Mutational analysis of a minibinder against a CENP-V/GFA domain-containing protein from Sphingomonadales

Target sequence: MTDLSDLSAYTNNPVPLPITGGCACGALRYSIDAQPLIALQCHCVYCQKISGTGHGCFVVTPGEAATTTGEAREFTYVADSGGTSFRYFCPQCSAMVFAKLSRHPETFVVAAASLDDRENYRPSVTVFAKEATSWDPPAPGLTLFTEGLG

Starting binder sequence: GKKKSSKKDREEDYEIVKQMLKKFFKEVGEDPDDVDKAVDNPEFFKKIEKKLKKNKKNKQIAARIRFLINVLKDLQ

Here is the predicted structure of the unmutated complex.
Amino acid sequence: MTDLSDLSAYTNNPVPLPITGGCACGALRYSIDAQPLIALQCHCVYCQKISGTGHGCFVVTPGEAATTTGEAREFTYVADSGGTSFRYFCPQCSAMVFAKLSRHPETFVVAAASLDDRENYRPSVTVFAKEATSWDPPAPGLTLFTEGLG
Amino acid sequence: GKKKSSKKDREEDYEIVKQMLKKFFKEVGEDPDDVDKAVDNPEFFKKIEKKLKKNKKNKQIAARIRFLINVLKDLQ
């Protein structure tokens, strides 16, 4: 069966709370008072184009534990599944900081590079592996999904 | 528009998430064979969730189980 190692990383070795982060200039920030649900890499074409590289890196957290400060500029698109992805950028420095998903309204998704302590990103899965480019293949050791998790 | 998922791809991804759920069920002392019931019966899962929330470690795992159940529903 699929190797499911690291699924319990946040349970066995919790990160310090709150989890904090924000954009490059500091104008848009968040604070999350709960452990992550899962962390992942996404190779879908939208994540490639939005990130400017071969994949996006995300930490999925419980939405009720998250607060934000500062204004965000929203980019919205409909995924192939019919769900809506809401991406939030700092209007001053253009960093993509967090996202929301209509299919998972209970979650708050942060860009891993937006974390103040970027070692709190501990990915266990890759989604949309079939869309990965040859120059940026899925990282070894992660559980691979052909499609997304919602 | 965008590239559509195939039925085969969704079925493969579904099975992977189901295995993740079975592992978490086993970890919290629930029967892994009850995953399908928990996906299909909200009242059954609600009872499991209440039991798990009595323990801080299991409460974290319950949140992950809820997230993965929602993923399975999206993959159907």
């Amino acid at each position: 069966m699929t190797d499911l190692s690291d699924l319990s990383a946040y349970t066995n070795n919790p990160v310090p709370l709150p989890i904090t982060g924000g954009c490059a200039c500091g104008a848009l920030r968040y604070s999350i008072d709960a452990q992550p649900l899962i962390a992942l890499q996404c190779h879908c074409v939208y994540c490639q184009k939005i990130s400017g590289t071969g994949h996006g890196c995300f930490v999925v957290t419980p939405g009720e534990a998250a607060t934000t400060t500062g204004e965000a500029r929203e980019f919205t698109y409909v995924a192939d599944s019919g769900g809506t992805s809401f991406r939030y950028f700092c209007p001053q420095c253009s960093a993509m900081v967090f996202a929301k998903l209509s299919r998972h309204p209970e979650t708050f998704v942060v860009a891993a590079a937006s974390l103040d302590d970027r070692e709190n990103y501990r990915p266990s899965v890759t989604v949309f592996a079939k869309e990965a480019t040859s120059w940026d293949p899925p990282a070894p050791g992660l559980t691979l999904f052909t499609e997304g998790l919602g | 528009g965008k590239k559509k998922s195939s039925k085969k791809d969704r079925e493969e991804d579904y099975e992977i998430v189901k295995q993740m759920l079975k592992k978490f069920f086993k970890e919290v002392g629930e029967d892994p064979d009850d995953v399908d019931k928990a996906v299909d019966n909200p009242e059954f899962f609600k009872k499991i969730e209440k039991k798990l929330k009595k323990n801080k470690k299991n409460k974290q795992i319950a949140a992950r189980i809820r997230f993965l159940i929602n993923v399975l529903k999206d993959l159907q």

All structures and effects on binding described here come from computation, and none has been measured.

1. The binder mutations Q19D, I61L, R64K and V71M are predicted to destabilize the complex greatly, so the starting design remains the template. In the binder's fourth helix, R64 hydrogen-bonds to target T11 and the backbone of P36 and L37. Lysine keeps the T11 bond but trades the other two for the backbone of target L7, while L61 loses touch with T11. Arginine's branched head may bridge this site better, although the mutations cannot be separated.

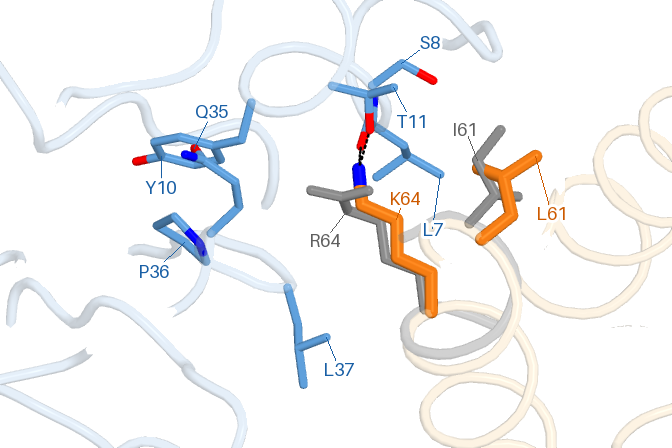
R64K and I61L near target L7, T11, P36 and L37, with old side chains in gray, new ones in orange and target residues in blue. Only one of the repeated predictions is pictured each time, with dashes for its possible hydrogen bonds; the text follows the consensus of the predictions, so the two can differ.

2. With D9Y, F24M, K57Y and R64M, the modelled interaction gets weaker, and the template is kept. Methionine still lies against target L37 but cannot make the hydrogen bonds of R64. In the first helix, Y9 gives up a salt bridge to target K130, and M24 moves from target L7 to L4. The lost polar contacts are a plausible cause.

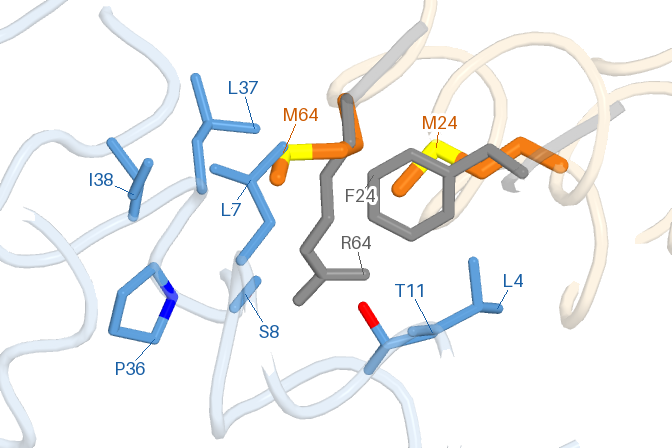
R64M and F24M with target L4, L7, T11, P36 and L37.

3. The modelled interface improves with A63Y and V71T, and this mutant becomes the template. Where alanine only grazes target L37, the tyrosine lies across target A34, P62 and E64, hydrogen-bonding to the last. T71 preserves the contact with target L149 and adds a hydrogen bond to H104. The binder also repositions, and its K53 forms a salt bridge with target E64. Both mutations add contacts, so either may contribute.

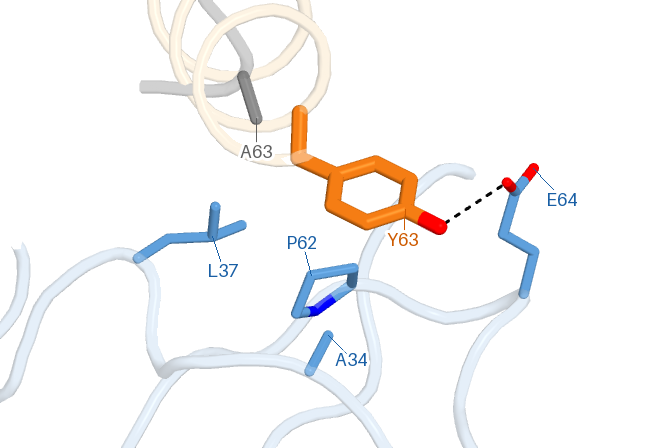
A63Y beside target A34, L37, P62 and E64.

4. K3E, R10F and K59E leave the modelled interaction essentially unchanged, and none is carried forward. All three original residues only brush the target. F10 now rests against target E147, E3 lies marginally near target K130, and E59 makes no lasting contact. These positions seem peripheral enough to tolerate even charge reversal.

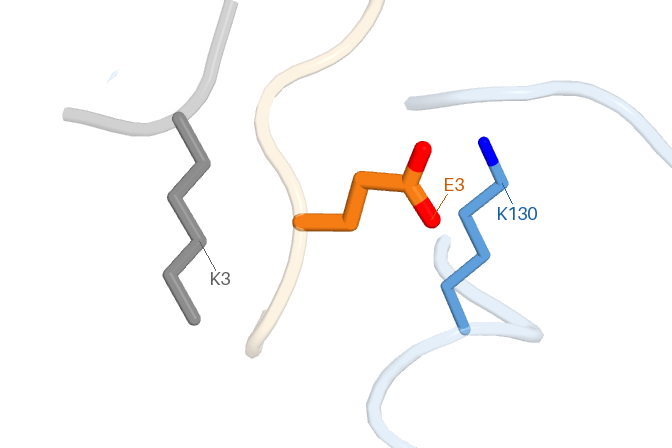
K3E near target K130, with the old binder superimposed on the new pose.

5. Under F67I and N70R the modelled interface deteriorates sharply, and the template stands. Binder F67 sits among target L37, I38, V60, H104 and T107, of which isoleucine reaches only H104. R70 exchanges a hydrogen bond to target E106 for one to the backbone of R103. The smaller, branched residue at 67 probably underfills a largely hydrophobic pocket, though R70 may share responsibility.

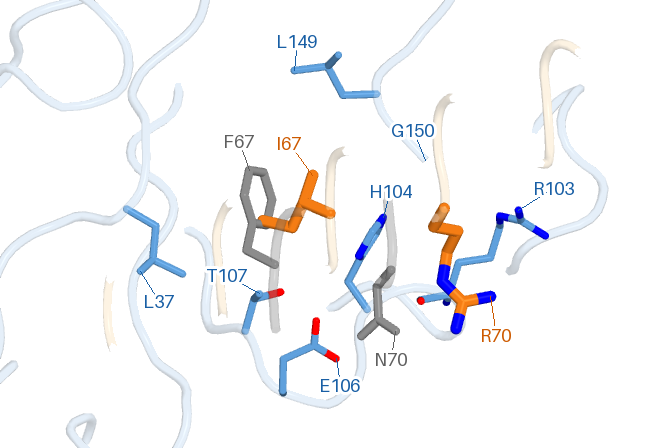
F67I and N70R among target L37, R103, H104, E106 and T107.

6. Q60Y and R64E make the modelled interaction much weaker and are discarded. Binder Q60 hydrogen-bonds to the backbone of target Q35, which tyrosine scarcely reaches. The new glutamate touches target L37 but loses the bonds to T11 and the P36 backbone. A carboxylate cannot donate hydrogen bonds to backbone carbonyls, which may make it a poor replacement for arginine here.

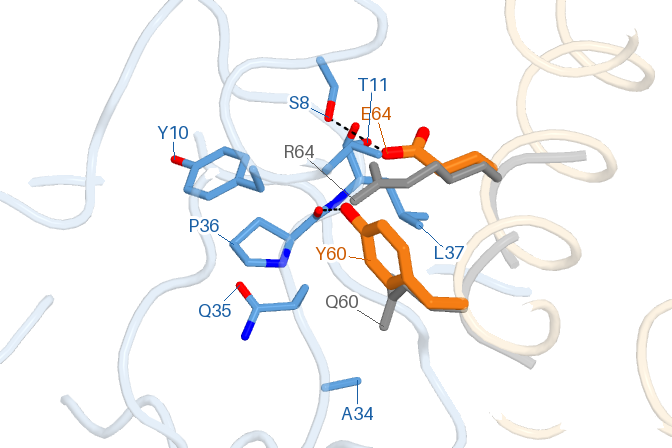
Q60Y and R64E facing target T11, Q35, P36 and L37.

7. Together, K4T, M20L, R64N and F67I are predicted to destabilize the complex severely, so the template is retained. The binder settles differently, with I67 only skimming target L37, I38 and V60. N64 bonds to the backbone of target L7 and L37 but loses T11. L20 adds contact with target L4, apparently too little to offset the changes in the fourth helix.

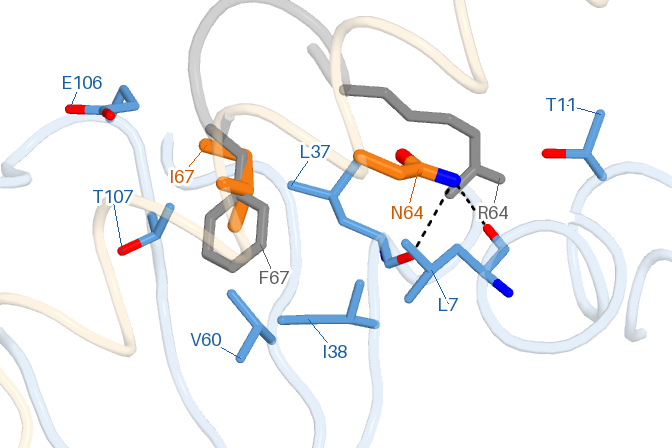
F67I and R64N with target L7, T11, L37, I38 and V60.

8. The modelled interface is about as good with K2N, I16W and R66K as without them, and the template is unchanged. W16 keeps the contacts with target L4 and F145 while exchanging T2 for T143. K66 lies against target E106 as arginine does, and N2 moves from target D80 to E131. Extra bulk at position 16 seems to be accommodated without benefit.

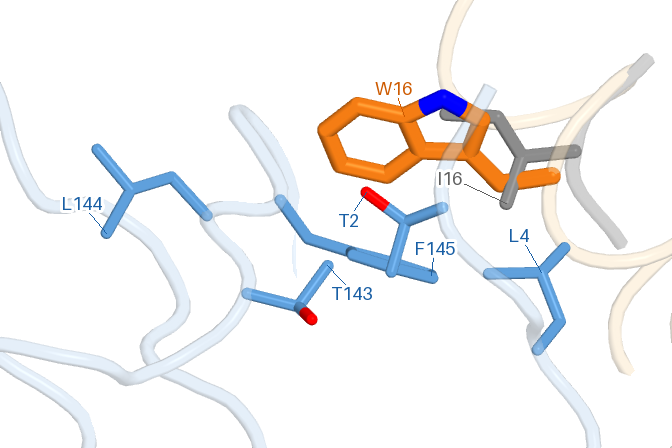
I16W near target T2, L4, T143 and F145.

9. D9E, M20I and D74N strengthen the modelled interaction, giving a new template. Near the end of the fourth helix, N74 replaces a salt bridge to target R103 with hydrogen bonds to the R103 backbone and H104. I20 touches target L4 as well as L7, while E9 stays against T146 but loses the salt bridge to K130. Neither bridge appears essential, and the neutral amide or the wider hydrophobic contact may explain the gain.

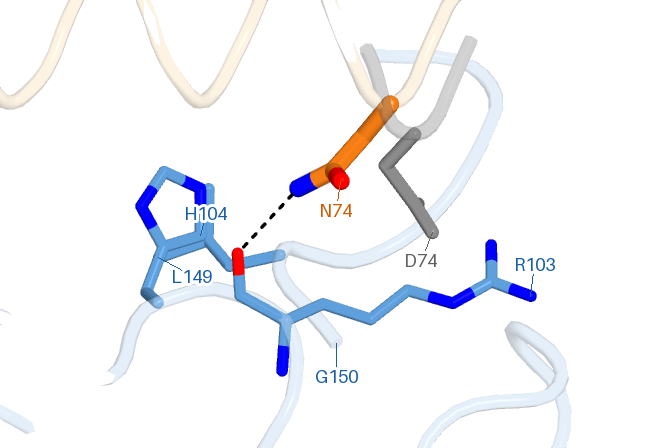
D74N beside target R103, H104, L149 and G150.

10. The modelled interface deteriorates with Y63A and R64S, which are not kept. Alanine gives up the ring's broad contact with target A34, P62 and E64, and serine no longer reaches target T11. The salt bridge between binder K53 and target E64 also disappears. Shortening two adjacent side chains probably leaves this face of the helix poorly supported.

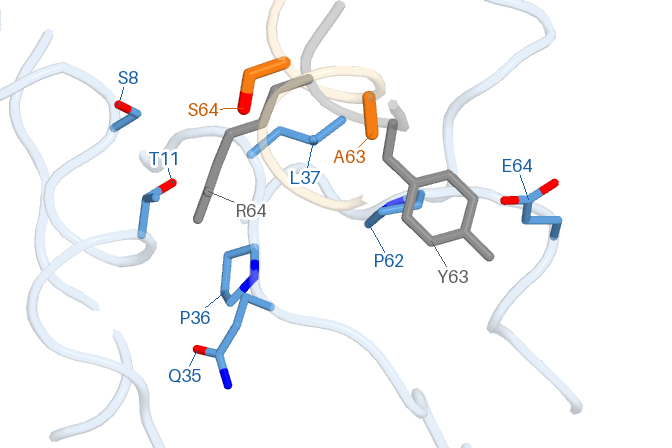
Y63A and R64S with target T11, L37, P62 and E64.

11. E9F, R66M and F67V are predicted to destabilize the complex drastically, and the template stays. The mutant cannot be placed reliably on the target, so its contacts are unknown. In the template, E9 touches target T146, R66 touches E106, and F67 fills the pocket around L37 and I38. Given the results with isoleucine, the still smaller valine is the likeliest cause.

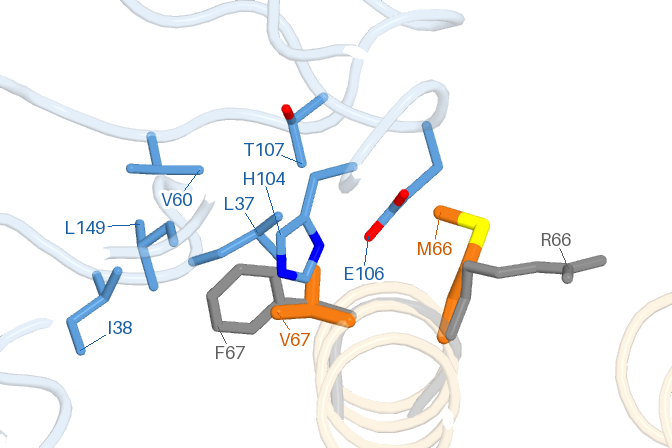
F67V and R66M, superimposed on the template's pose, near target L37, I38, H104, E106 and T107.

12. With R10K and Y63D, the modelled interaction is weaker, and neither is adopted. K10 remains as marginal to target E147 as arginine, which points to position 63. Aspartate keeps only the contact with target P62 and brings a negative charge close to target E64. Lost ring surface and repulsion probably outweigh the bonds that binder R64 regains to the backbone of target P36 and L37.

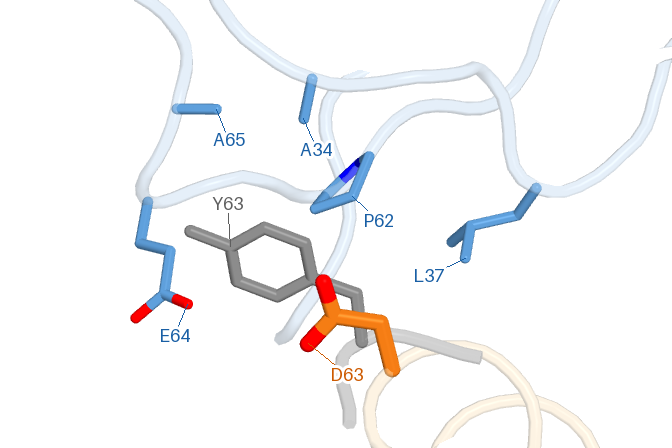
Y63D next to target A34, P62 and E64.

13. I16L, K53R, Q60K and F67L cause the modelled interface to deteriorate profoundly, leaving the template in place. No dependable binding arrangement emerges. The original residues contact the target's N-terminus, E64, Q35 and the L37 pocket, respectively. Although four changes obscure the cause, the result fits the idea that an aliphatic side chain cannot replace the ring at 67.

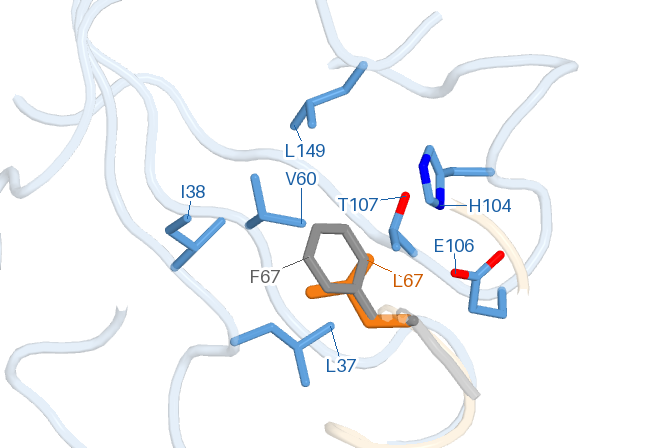
F67L, superimposed on the template's pose, among target L37, I38, V60, H104 and T107.

14. The combination of S5G, D13N, I16A and I61T is predicted to stabilize the complex and becomes the template. N13 stays against target F145 but loses a hydrogen bond to T146, which binder E9 now bonds through both side chain and backbone. Binder R64 recovers its hydrogen bond to target T11. A16 largely withdraws from the target's N-terminus, and positions 5 and 61 make no persistent contact before or after. The mutated residues' own contacts do not explain the gain, which may be indirect.

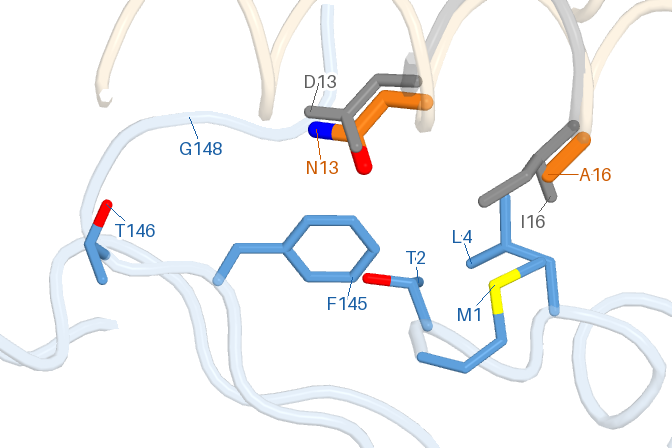
D13N and I16A with target M1, T2, L4, F145 and T146.

15. Q60E, F67Y and N70V make no appreciable difference to the modelled interaction and are not carried forward. Y67 contacts target L37, I38, H104 and T107 just as phenylalanine does, supporting a preference for an aromatic ring. E60 preserves a hydrogen bond to the backbone of target Q35. V70 touches target H104 and E106 without bonding to E106, suggesting that this bond is dispensable.

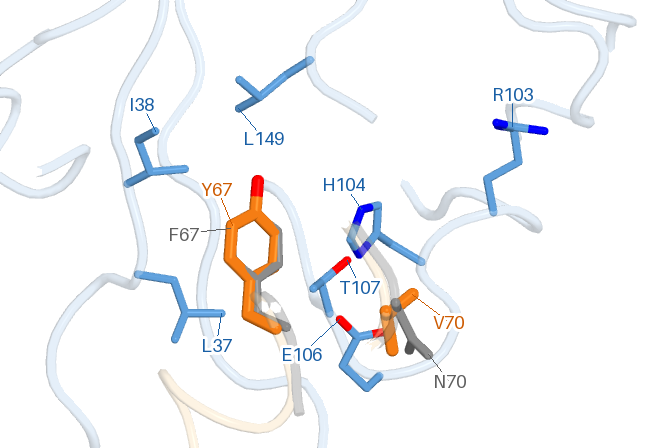
F67Y and N70V among target L37, I38, H104, E106 and T107.

16. The modelled interface holds steady with N13Y and F24S, so the template remains. Y13 extends from target F145 to L4 and L149, hydrogen-bonding to the L149 backbone, while position 24 stays clear of the target with either residue. Binder R64 loses its contact with target T11, which may cancel the tyrosine's gains.

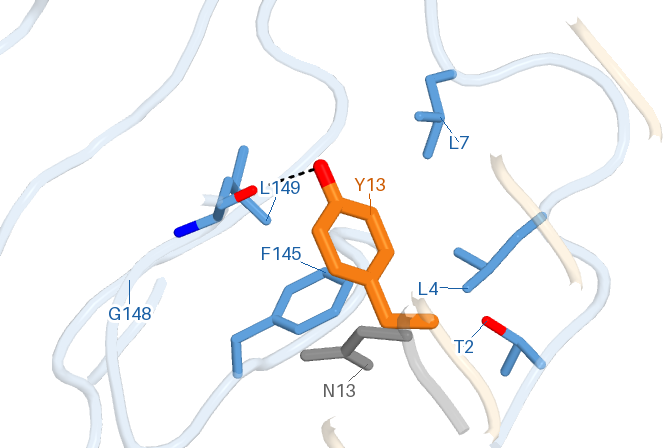
N13Y near target L4, F145 and L149.

17. N13T and Y63F are predicted to leave the stability of the complex much as it is, and the template is again kept. T13 rests against target F145 like asparagine, and F63 covers target A34, P62 and E64 like tyrosine. The ring therefore seems to matter more than its hydroxyl.

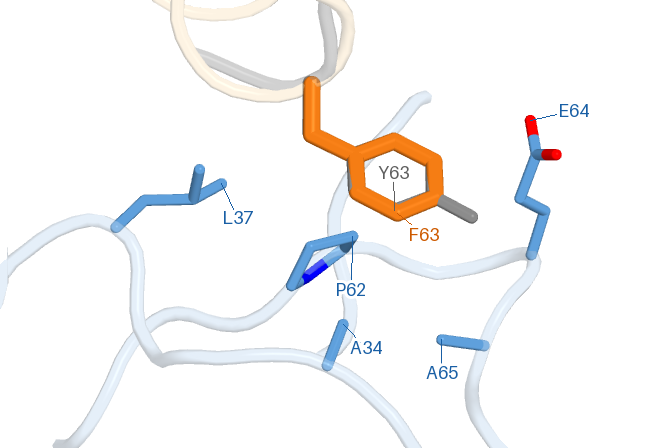
Y63F against target A34, P62 and E64.

18. N13D, K53N and N70F weaken the modelled interaction and are rejected. N53, in the third helix, loses the salt bridge to target E64, and F70 spreads over target H104, P105 and E106. The binder moves, with D13 bonding to the backbone of target T146, E9 trading its T146 bonds for a salt bridge to K130, and R64 losing its bond to T11. The lost E64 bridge or the bulk at 70 could be responsible.

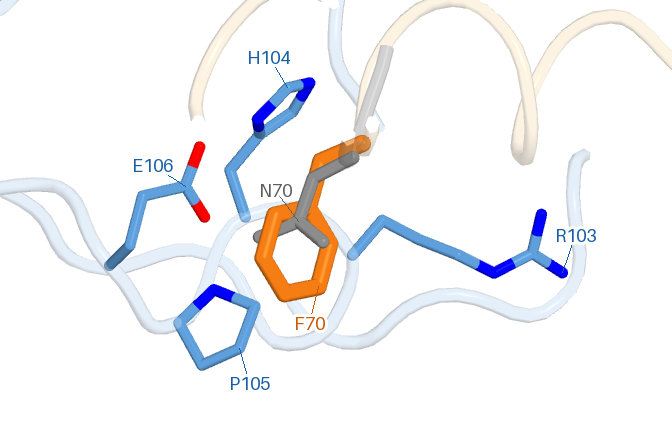
N70F beside target R103, H104, P105 and E106.

The best design overall is mutant 14, which carries S5G, D9E, D13N, I16A, M20I, I61T, A63Y, V71T and D74N. Its interface is modelled with confidence, and its predicted interaction is much stronger than that of the starting design.

Final binder sequence: GKKKGSKKEREENYEAVKQILKKFFKEVGEDPDDVDKAVDNPEFFKKIEKKLKKNKKNKQTAYRIRFLINTLKNLQ

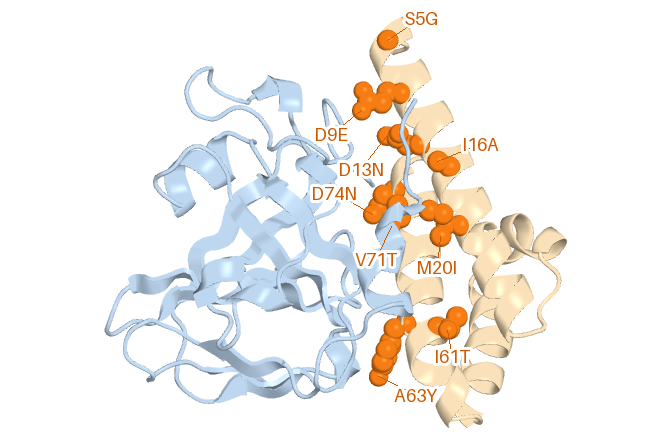
The final complex, with the target in pale blue, the binder in pale orange and side chains that differ from the start as orange spheres.

Because every mutant combines several changes, the preferences at single positions are inferred. The predictions favor a binder anchored by its fourth helix, with phenylalanine or tyrosine at 67 in the pocket of target L37, I38, H104 and T107. They favor a second aromatic ring at 63, over target A34, P62 and E64, and arginine at 64, facing target T11. Around this core, the better models have glutamine or glutamate at 60 for the target Q35 backbone, lysine at 53 for target E64, and neutral polar residues at 71 and 74 near target R103, H104 and G150.

The first helix is more permissive. Glutamate at 9 bonds to target T146, isoleucine at 20 covers target L4 and L7, and positions 13 and 16 accept both small and large residues. The predictions argue against aliphatic residues at 67, alanine or aspartate at 63 and every tested replacement of R64, and more tentatively against large side chains at 70.